Residue replacements in a minibinder against a DAC domain-containing protein

The target is a DAC domain-containing protein from Gammaproteobacteria.

Target sequence: MTPPERLRNLLLKVRDSLPNEEFCGVGVVVSRDIQLLPIASLCTDASLPAQQDLVEQIAECSLRSRSCHDGFQILSDKWQLIQRNQYFAPFPPADFRELIGSVNVGSRHMAARFGSLIESVVCTGLLSERDGVIVFEGGQPLD

Starting binder sequence: MTEREWEVYMALVPFVAMLMRESPPEHPDEPIVAWIDKKTSEAVAIVRYKGKLYEIRMKIIGN

Computed backbone of the complex, before any changes:
């Protein structure tokens, strides 16, 4: 199973575990090295969830009722949650300014796609109620 | 992107996160974007803060 296929399956399991009324979206970055990632915490308390199961951890970070529920969850290449709820700001391609007013997708979609171009990033993914699961590798969606 | 542009961009990222912590967006897909303005060599972010949409620019002006 390739890393982007594994991420898709992970996000499908997360979708199945989330109560509909609590769900406000999930972003995930899988990275070999977080030292140079353009991330910063959206949580005042960035403590990782106590759950041992990765699906449960990601779901816990994504509940609307929690004080901190936005941003991207950062996984290592060993598929462990290493940082929660990060503002993820990958550098956009040169034509980004032309896209701001005309793009039909939200800022998380652009961050996931552009973020998958970063050398240390293995793949990225989104789970949204409206659009389901979308996974990117090398700037391209998984077929 | 030049090394100096990358430096100012990486300095801007945590300030945007701080604004988002204090004033969380109403919708997770609201247009919060960051880039480098190649004409001015500024790091730029569009952020919603306390109901208004702001354009924030950061530039290195010294050592």
């Amino acid at each position: 199973m390739t890393p982007p296929e594994r991420l898709r399956n992970l996000l499908l399991k997360v979708r199945d575990s989330l109560p509909n009324e609590e769900f406000c979206g999930v972003g995930v970055v899988v990275s070999r090295d977080i030292q140079l990632l353009p991330i910063a915490s959206l949580c005042t308390d960035a403590s990782l969830p106590a759950q041992q199961d990765l699906v449960e951890q990601i779901a816990e970070c994504s509940l609307r009722s929690r004080s901190c529920h936005d941003g991207f969850q950062i996984l290592s290449d060993k598929w462990q949650l290493i940082q929660r709820n990060q503002y993820f700001a990958p550098f956009p391609p040169a034509d980004f300014r032309e896209l701001i007013g005309s793009v039909n997708v939200g800022s998380r979609h652009m961050a996931a796609r552009f973020g998958s171009l970063i050398e240390s990033v293995v793949c990225t993914g989104l789970l949204s109620e409206r659009d389901g699961v979308i996974v990117f590798e090398g700037g391209q969606p998984l077929d | 992107m030049t090394e100096r542009e990358w430096e100012v961009y990486m300095a801007l990222v945590p300030f945007v996160a701080m604004l988002m912590r204090e004033s969380p967006p109403e919708h997770p897909d609201e247009p919060i974007v960051a880039w480098i303005d190649k004409k001015t060599s500024e790091a730029v972010a569009i952020v919603r803060y306390k109901g208004k949409l702001y354009e924030i620019r950061m530039k290195i002006i010294g050592n």

All structures and binding effects here are computed, not measured, and may be mistaken.

Engineered into the starting sequence, the Y9M replacement greatly loosens predicted binding. Tyr9, in the binder's first helix, hydrogen-bonds to the backbone of target Ala89 and rests against target Phe91. Methionine has neither a ring nor a hydroxyl, which may be why this candidate cannot be placed reliably on the target.

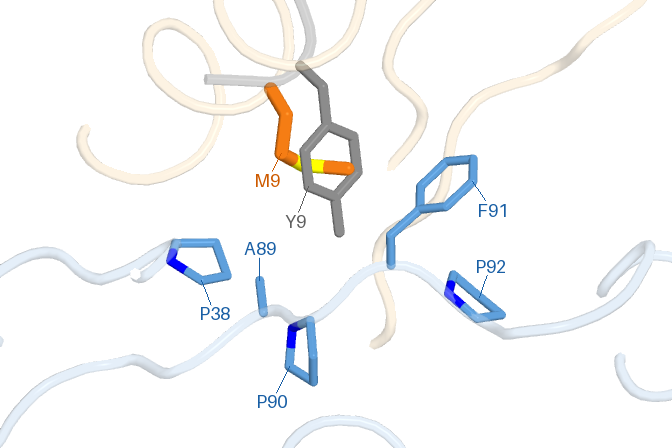
Y9M near target Ala89 and Phe91, with the old side chain gray, the new one orange and target residues blue. Here and below, any dashes link polar atoms that lie close in one sampled model; the text counts only contacts that most of the models share.

If the binder takes on P14E, its engagement with the target will likely be enhanced. Both residues merely graze target Ala40, and binder Val13 loses contact with target Pro38 and Ile39, so the contacts do not explain the gain. Removing a proline, which cannot donate a backbone hydrogen bond, may steady the helix. This candidate becomes the parent sequence, the one on which replacements are made.

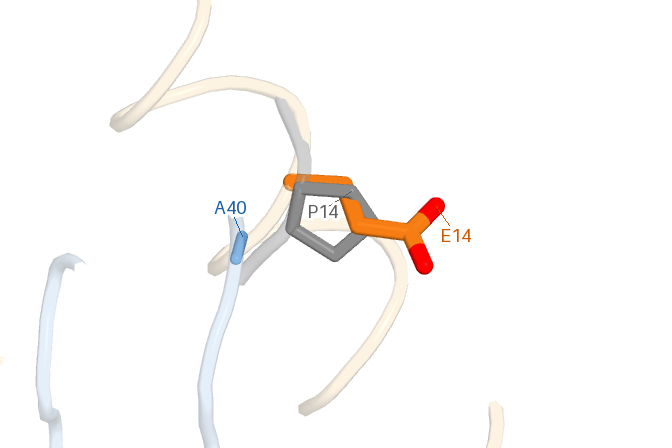
P14E beside target Ala40.

The pair Y9F/V13Y is predicted to make the binder bind far worse, leaving no dependable bound arrangement. Phenylalanine lacks the hydroxyl for bonding to target Ala89, while tyrosine may crowd the space that Val13 occupies against target Tyr87 and Ala89. Either replacement could be responsible, and neither is kept.

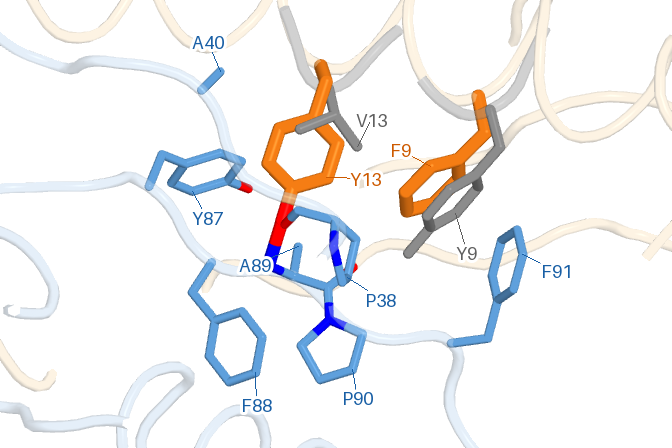
Y9F/V13Y with target Pro38, Tyr87, Ala89 and Phe91.

As a result of A17I, predicted affinity falls sharply. Binder Ala17 fits against target Ala40 and Tyr87, whereas the isoleucine candidate has no well-defined position on the target. The helix probably approaches too closely here to admit a larger, branched side chain, and alanine stays.

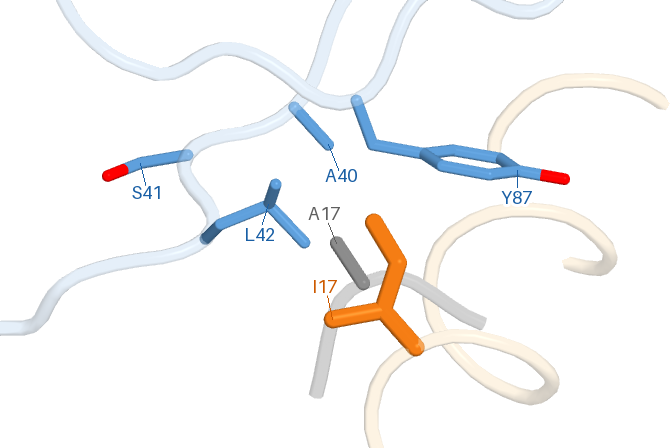
A17I among target Ala40, Ser41, Leu42 and Tyr87.

Introduced into the parent sequence, Y9W/R21N loosens modelled binding. Tryptophan keeps the bond to target Ala89 and spreads across target Pro90, Phe91 and Pro92. Farther along the helix, Asn21 still touches target Leu42 but gives up arginine's hydrogen bond to the target's Ser41 backbone and its contact with Cys43. Binder Asp29 and Trp35 also lose target Gly106 and Pro92, respectively. Asparagine's shorter reach is a plausible cost, but the two effects cannot be separated, and both replacements are dropped.

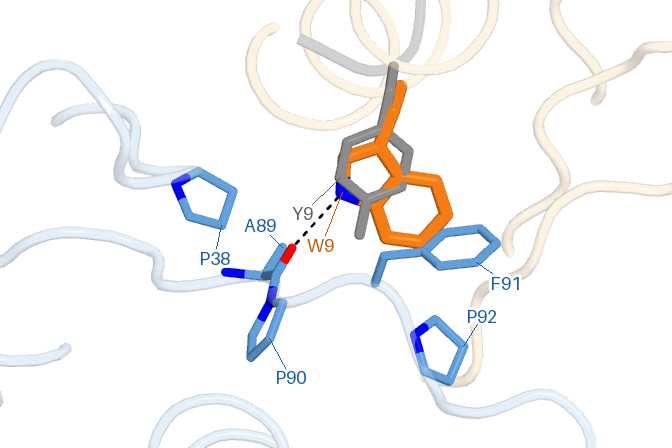
Y9W with target Ala89, Pro90, Phe91 and Pro92.

If the binder acquires Y9V/A17Y, its engagement will likely be severely impaired. No trustworthy complex emerges, and the parent sequence stands. Valine cannot reproduce the side-chain bond from binder Tyr9 to target Ala89, and tyrosine presumably overfills the space by target Ala40 and Tyr87. Either problem might suffice.

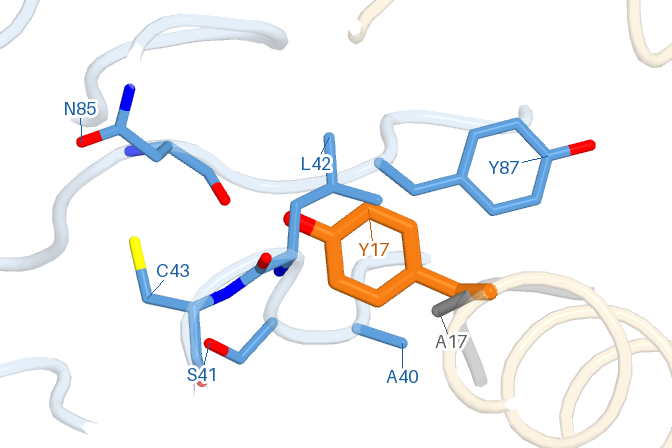
A17Y laid onto the earlier design's pose, near target Ala40, Leu42 and Tyr87.

With W35Y, the binder is expected to bind about as well as before. Trp35, on its first strand, lies against target Pro92, Arg97 and Ile100. Tyrosine retains only Pro92, and binder Val33 also parts from target Ile100. A smaller aromatic ring seems adequate despite these losses, but offers no advantage, so tryptophan remains.

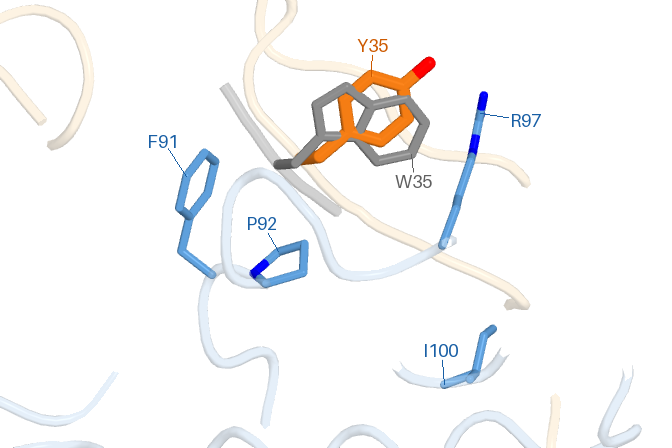
W35Y near target Pro92, Arg97 and Ile100.

Following M20R, computed affinity holds. Met20 in the binder's helix touches target Leu42 and Tyr87; arginine keeps the former and trades the latter for a salt bridge to target Asp70. The new charge pair may simply offset the lost packing. The replacement is not adopted.

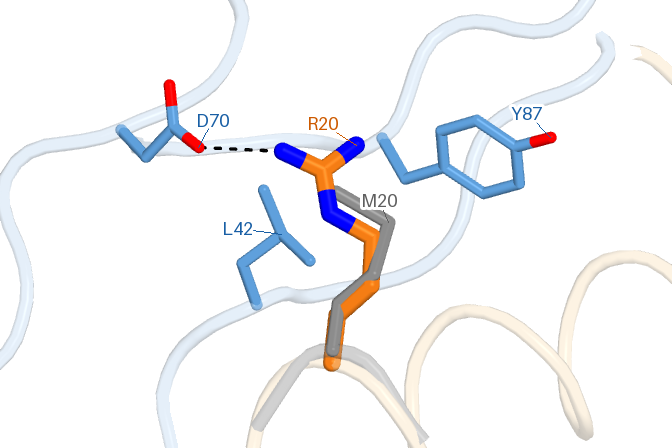
M20R with target Leu42, Asp70 and Tyr87.

Built into the parent sequence, P25K tightens predicted binding. Pro25, in a binder loop, has no lasting contact with the target, but lysine hydrogen-bonds to the backbone of target Arg64 and Ser65. Its long, flexible side chain ends in an amino group well suited to carbonyl oxygens. Binder Glu30 also gains a hydrogen bond to target Ser107, while binder Pro28 and Asp29 lose contacts around target Gly106 and Arg108, including a salt bridge. The exchange appears favorable, and P25K joins P14E in the parent sequence.

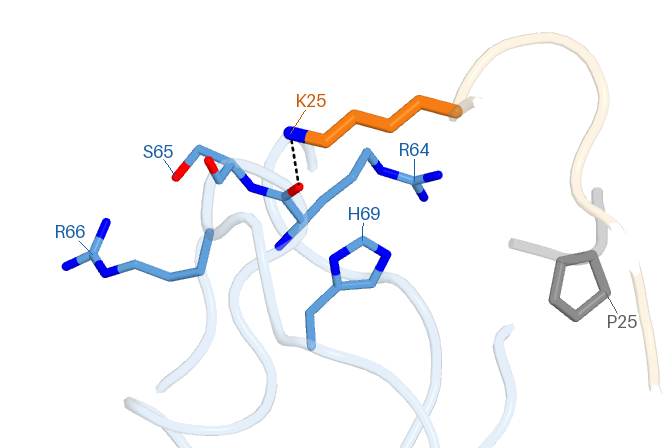
P25K near target Arg64 and Ser65, with the old binder laid onto the new pose.

If the binder takes on Y9I/I36F, its engagement will likely be much weaker. It settles in a different orientation. Ile9 only brushes target Tyr87, without tyrosine's hold on target Ala89 and Phe91, and Phe36 on the first strand scarcely meets target Phe91, against which Ile36 sits. Disturbing both of these partners of Phe91 may unseat the binder, though their separate roles are unresolved. The candidate is set aside.

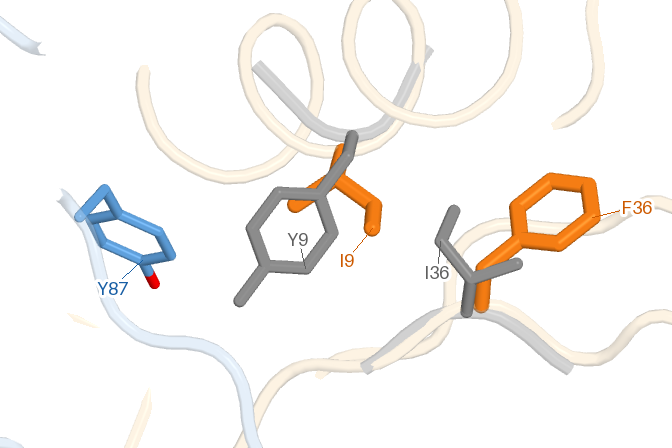
Y9I/I36F with target Tyr87, the old binder laid onto the new pose.

The replacement V13I makes no appreciable difference to predicted binding. Isoleucine keeps valine's contacts with target Tyr87 and Ala89 and extends from the helix to target Pro38 and Ile39. The extra carbon evidently fits, but broader contact does not by itself bring a gain, and the parent sequence is unchanged.

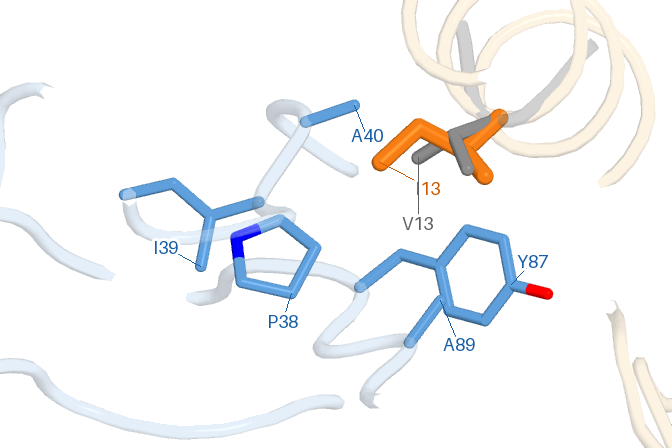
V13I among target Pro38, Ile39, Tyr87 and Ala89.

After I36V, expected affinity holds steady. Valine meets target Phe91 just as isoleucine does, suggesting that either branched aliphatic side chain can serve against this ring. The binder keeps Ile36.

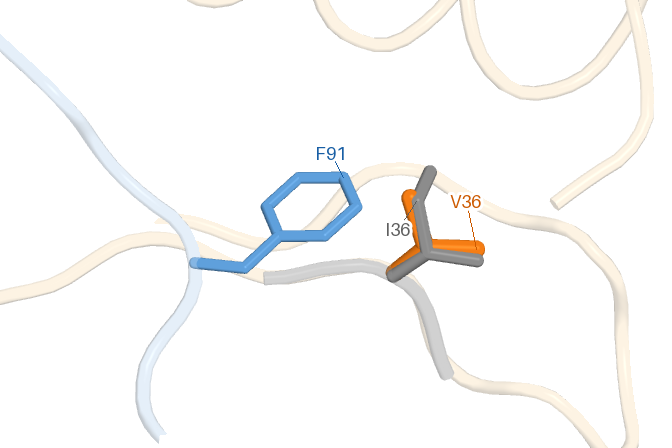
I36V beside target Phe91.

Engineered into the parent sequence, M10F loosens computed binding. Met10 in the binder's helix rests on target Pro38. Phenylalanine adds target Leu37, and binder Val13 gains target Ile39, but binder Trp6 loses its packing against target Leu36, Leu37 and Pro38. The new ring may displace this useful neighbor one helical turn away, and it is not retained.

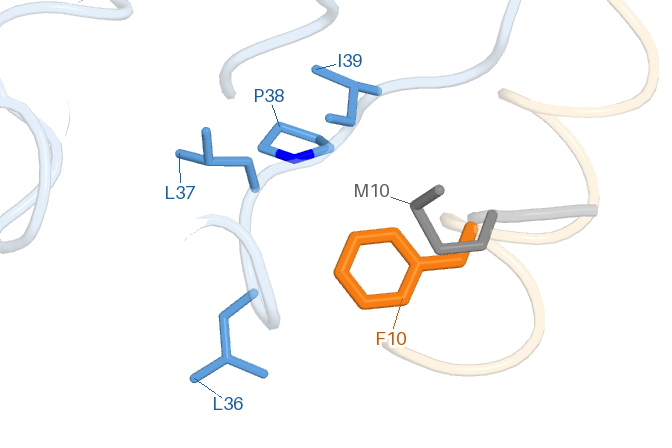
M10F with target Leu36, Leu37, Pro38 and Ile39.

If the binder instead receives M10R, its engagement will likely be impaired. Arginine exchanges packing on target Pro38 for a hydrogen bond to the backbone of target Gln35. Binder Val13 again gains target Ile39, while binder Trp6 loses target Leu36 and Leu37. Methionine stays, and both results suggest that it suits this nonpolar patch by leaving Trp6 undisturbed.

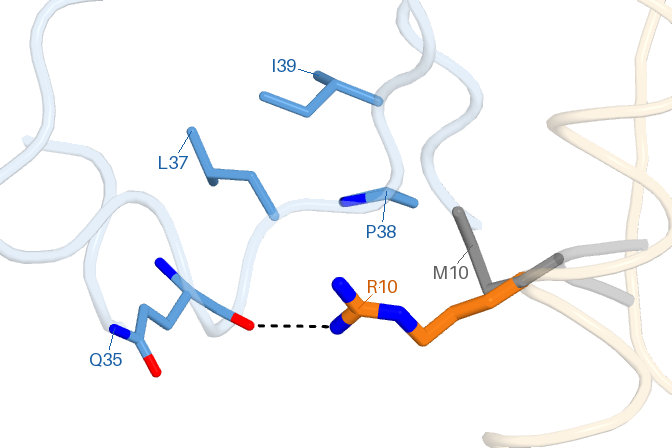
M10R near target Gln35, Leu37 and Pro38.

Together, V13I/M18K are predicted to make the binder bind better. Ile13 again adds target Pro38 and Ile39 to its contacts, and binder Trp35 gains target Phe96. Neither methionine nor lysine at helix position 18 makes a persistent target contact. Since V13I alone is neutral in the same parent, M18K appears to matter, by itself or in combination. Lysine may suit an exposed helical site better, but direct contacts do not settle the reason. Both replacements enter the parent sequence.

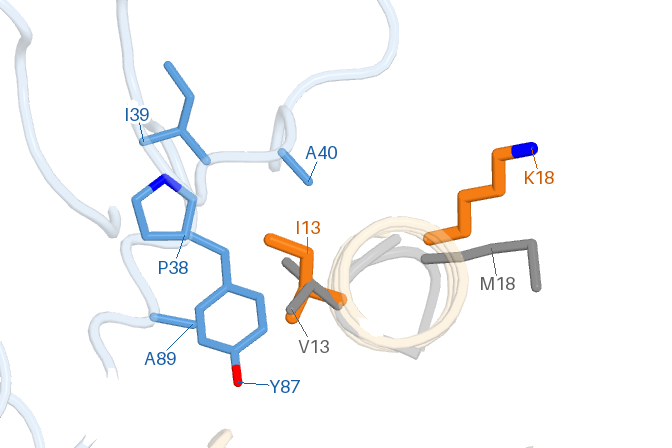
V13I/M18K with target Pro38, Ile39, Tyr87 and Ala89.

As a result of I13M, modelled affinity decreases. Methionine touches the same target residues as isoleucine. Elsewhere, binder Trp35 trades target Phe96 for Arg97, and binder Val33 picks up Phe96. These shifts give no clear explanation, although flexible methionine may fill the site less snugly than a branched residue. Ile13 is kept.

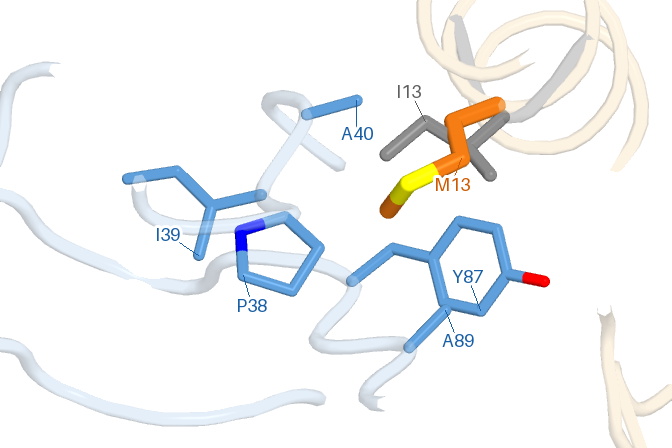
I13M among target Pro38, Ile39, Tyr87 and Ala89.

Placed in the parent sequence, W35L loosens predicted binding. Tryptophan spans target Pro92, Phe96 and Ile100, whereas leucine reaches only Pro92. Tyrosine also reaches only Pro92 yet is tolerated in an earlier parent, so a flat aromatic surface may matter beyond the contacts alone. Trp35 remains.

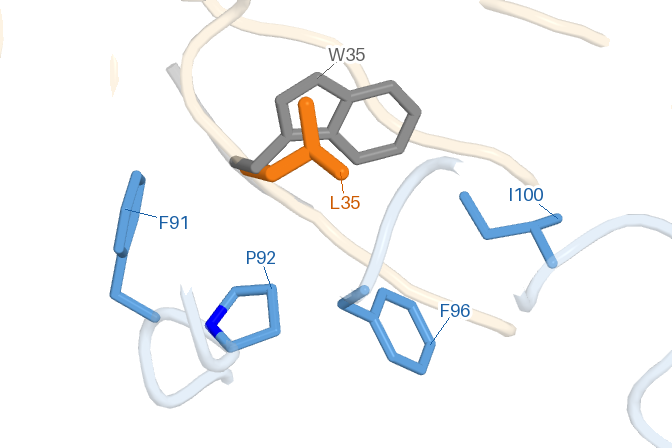
W35L near target Pro92, Phe96 and Ile100.

The best design overall carries V13I/P14E/M18K/P25K. It is predicted to bind far better than the starting sequence, and its interface is modelled with confidence.

Final binder sequence: MTEREWEVYMALIEFVAKLMRESPKEHPDEPIVAWIDKKTSEAVAIVRYKGKLYEIRMKIIGN

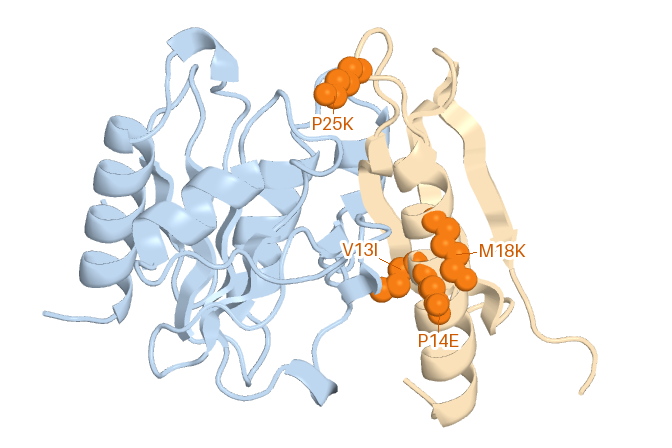
The final complex, with the target pale blue, the binder pale orange and the side chains that differ from the start as orange spheres.

For this target, the predictions favor a binder helix fitted closely against target Pro38 to Cys43 and Tyr87 to Phe91. Binder position 9 does best with tyrosine, which supplies both a ring for target Phe91 and a hydrogen bond to target Ala89; every candidate lacking that combination fares far worse. Position 17 favors a small alanine, position 13 a branched isoleucine or valine, and position 10 a methionine that lets binder Trp6 pack alongside it. Binder Arg21 reaches the backbone of target Ser41, though its contribution is not isolated.

Beyond the helix, the predictions favor lysine at binder position 25 to reach the backbone of target Arg64, an aromatic residue at 35 over target Pro92, and isoleucine or valine at 36 against target Phe91. Positions with little or no contact count too: glutamate is preferred to proline at 14, and lysine to methionine at 18 when Ile13 is present. The changes to avoid are added bulk at 17, loss of the hydrogen-bonding ring at 9, methionine at 13, leucine at 35, and new contacts at 10 that come at the expense of a neighbor's packing.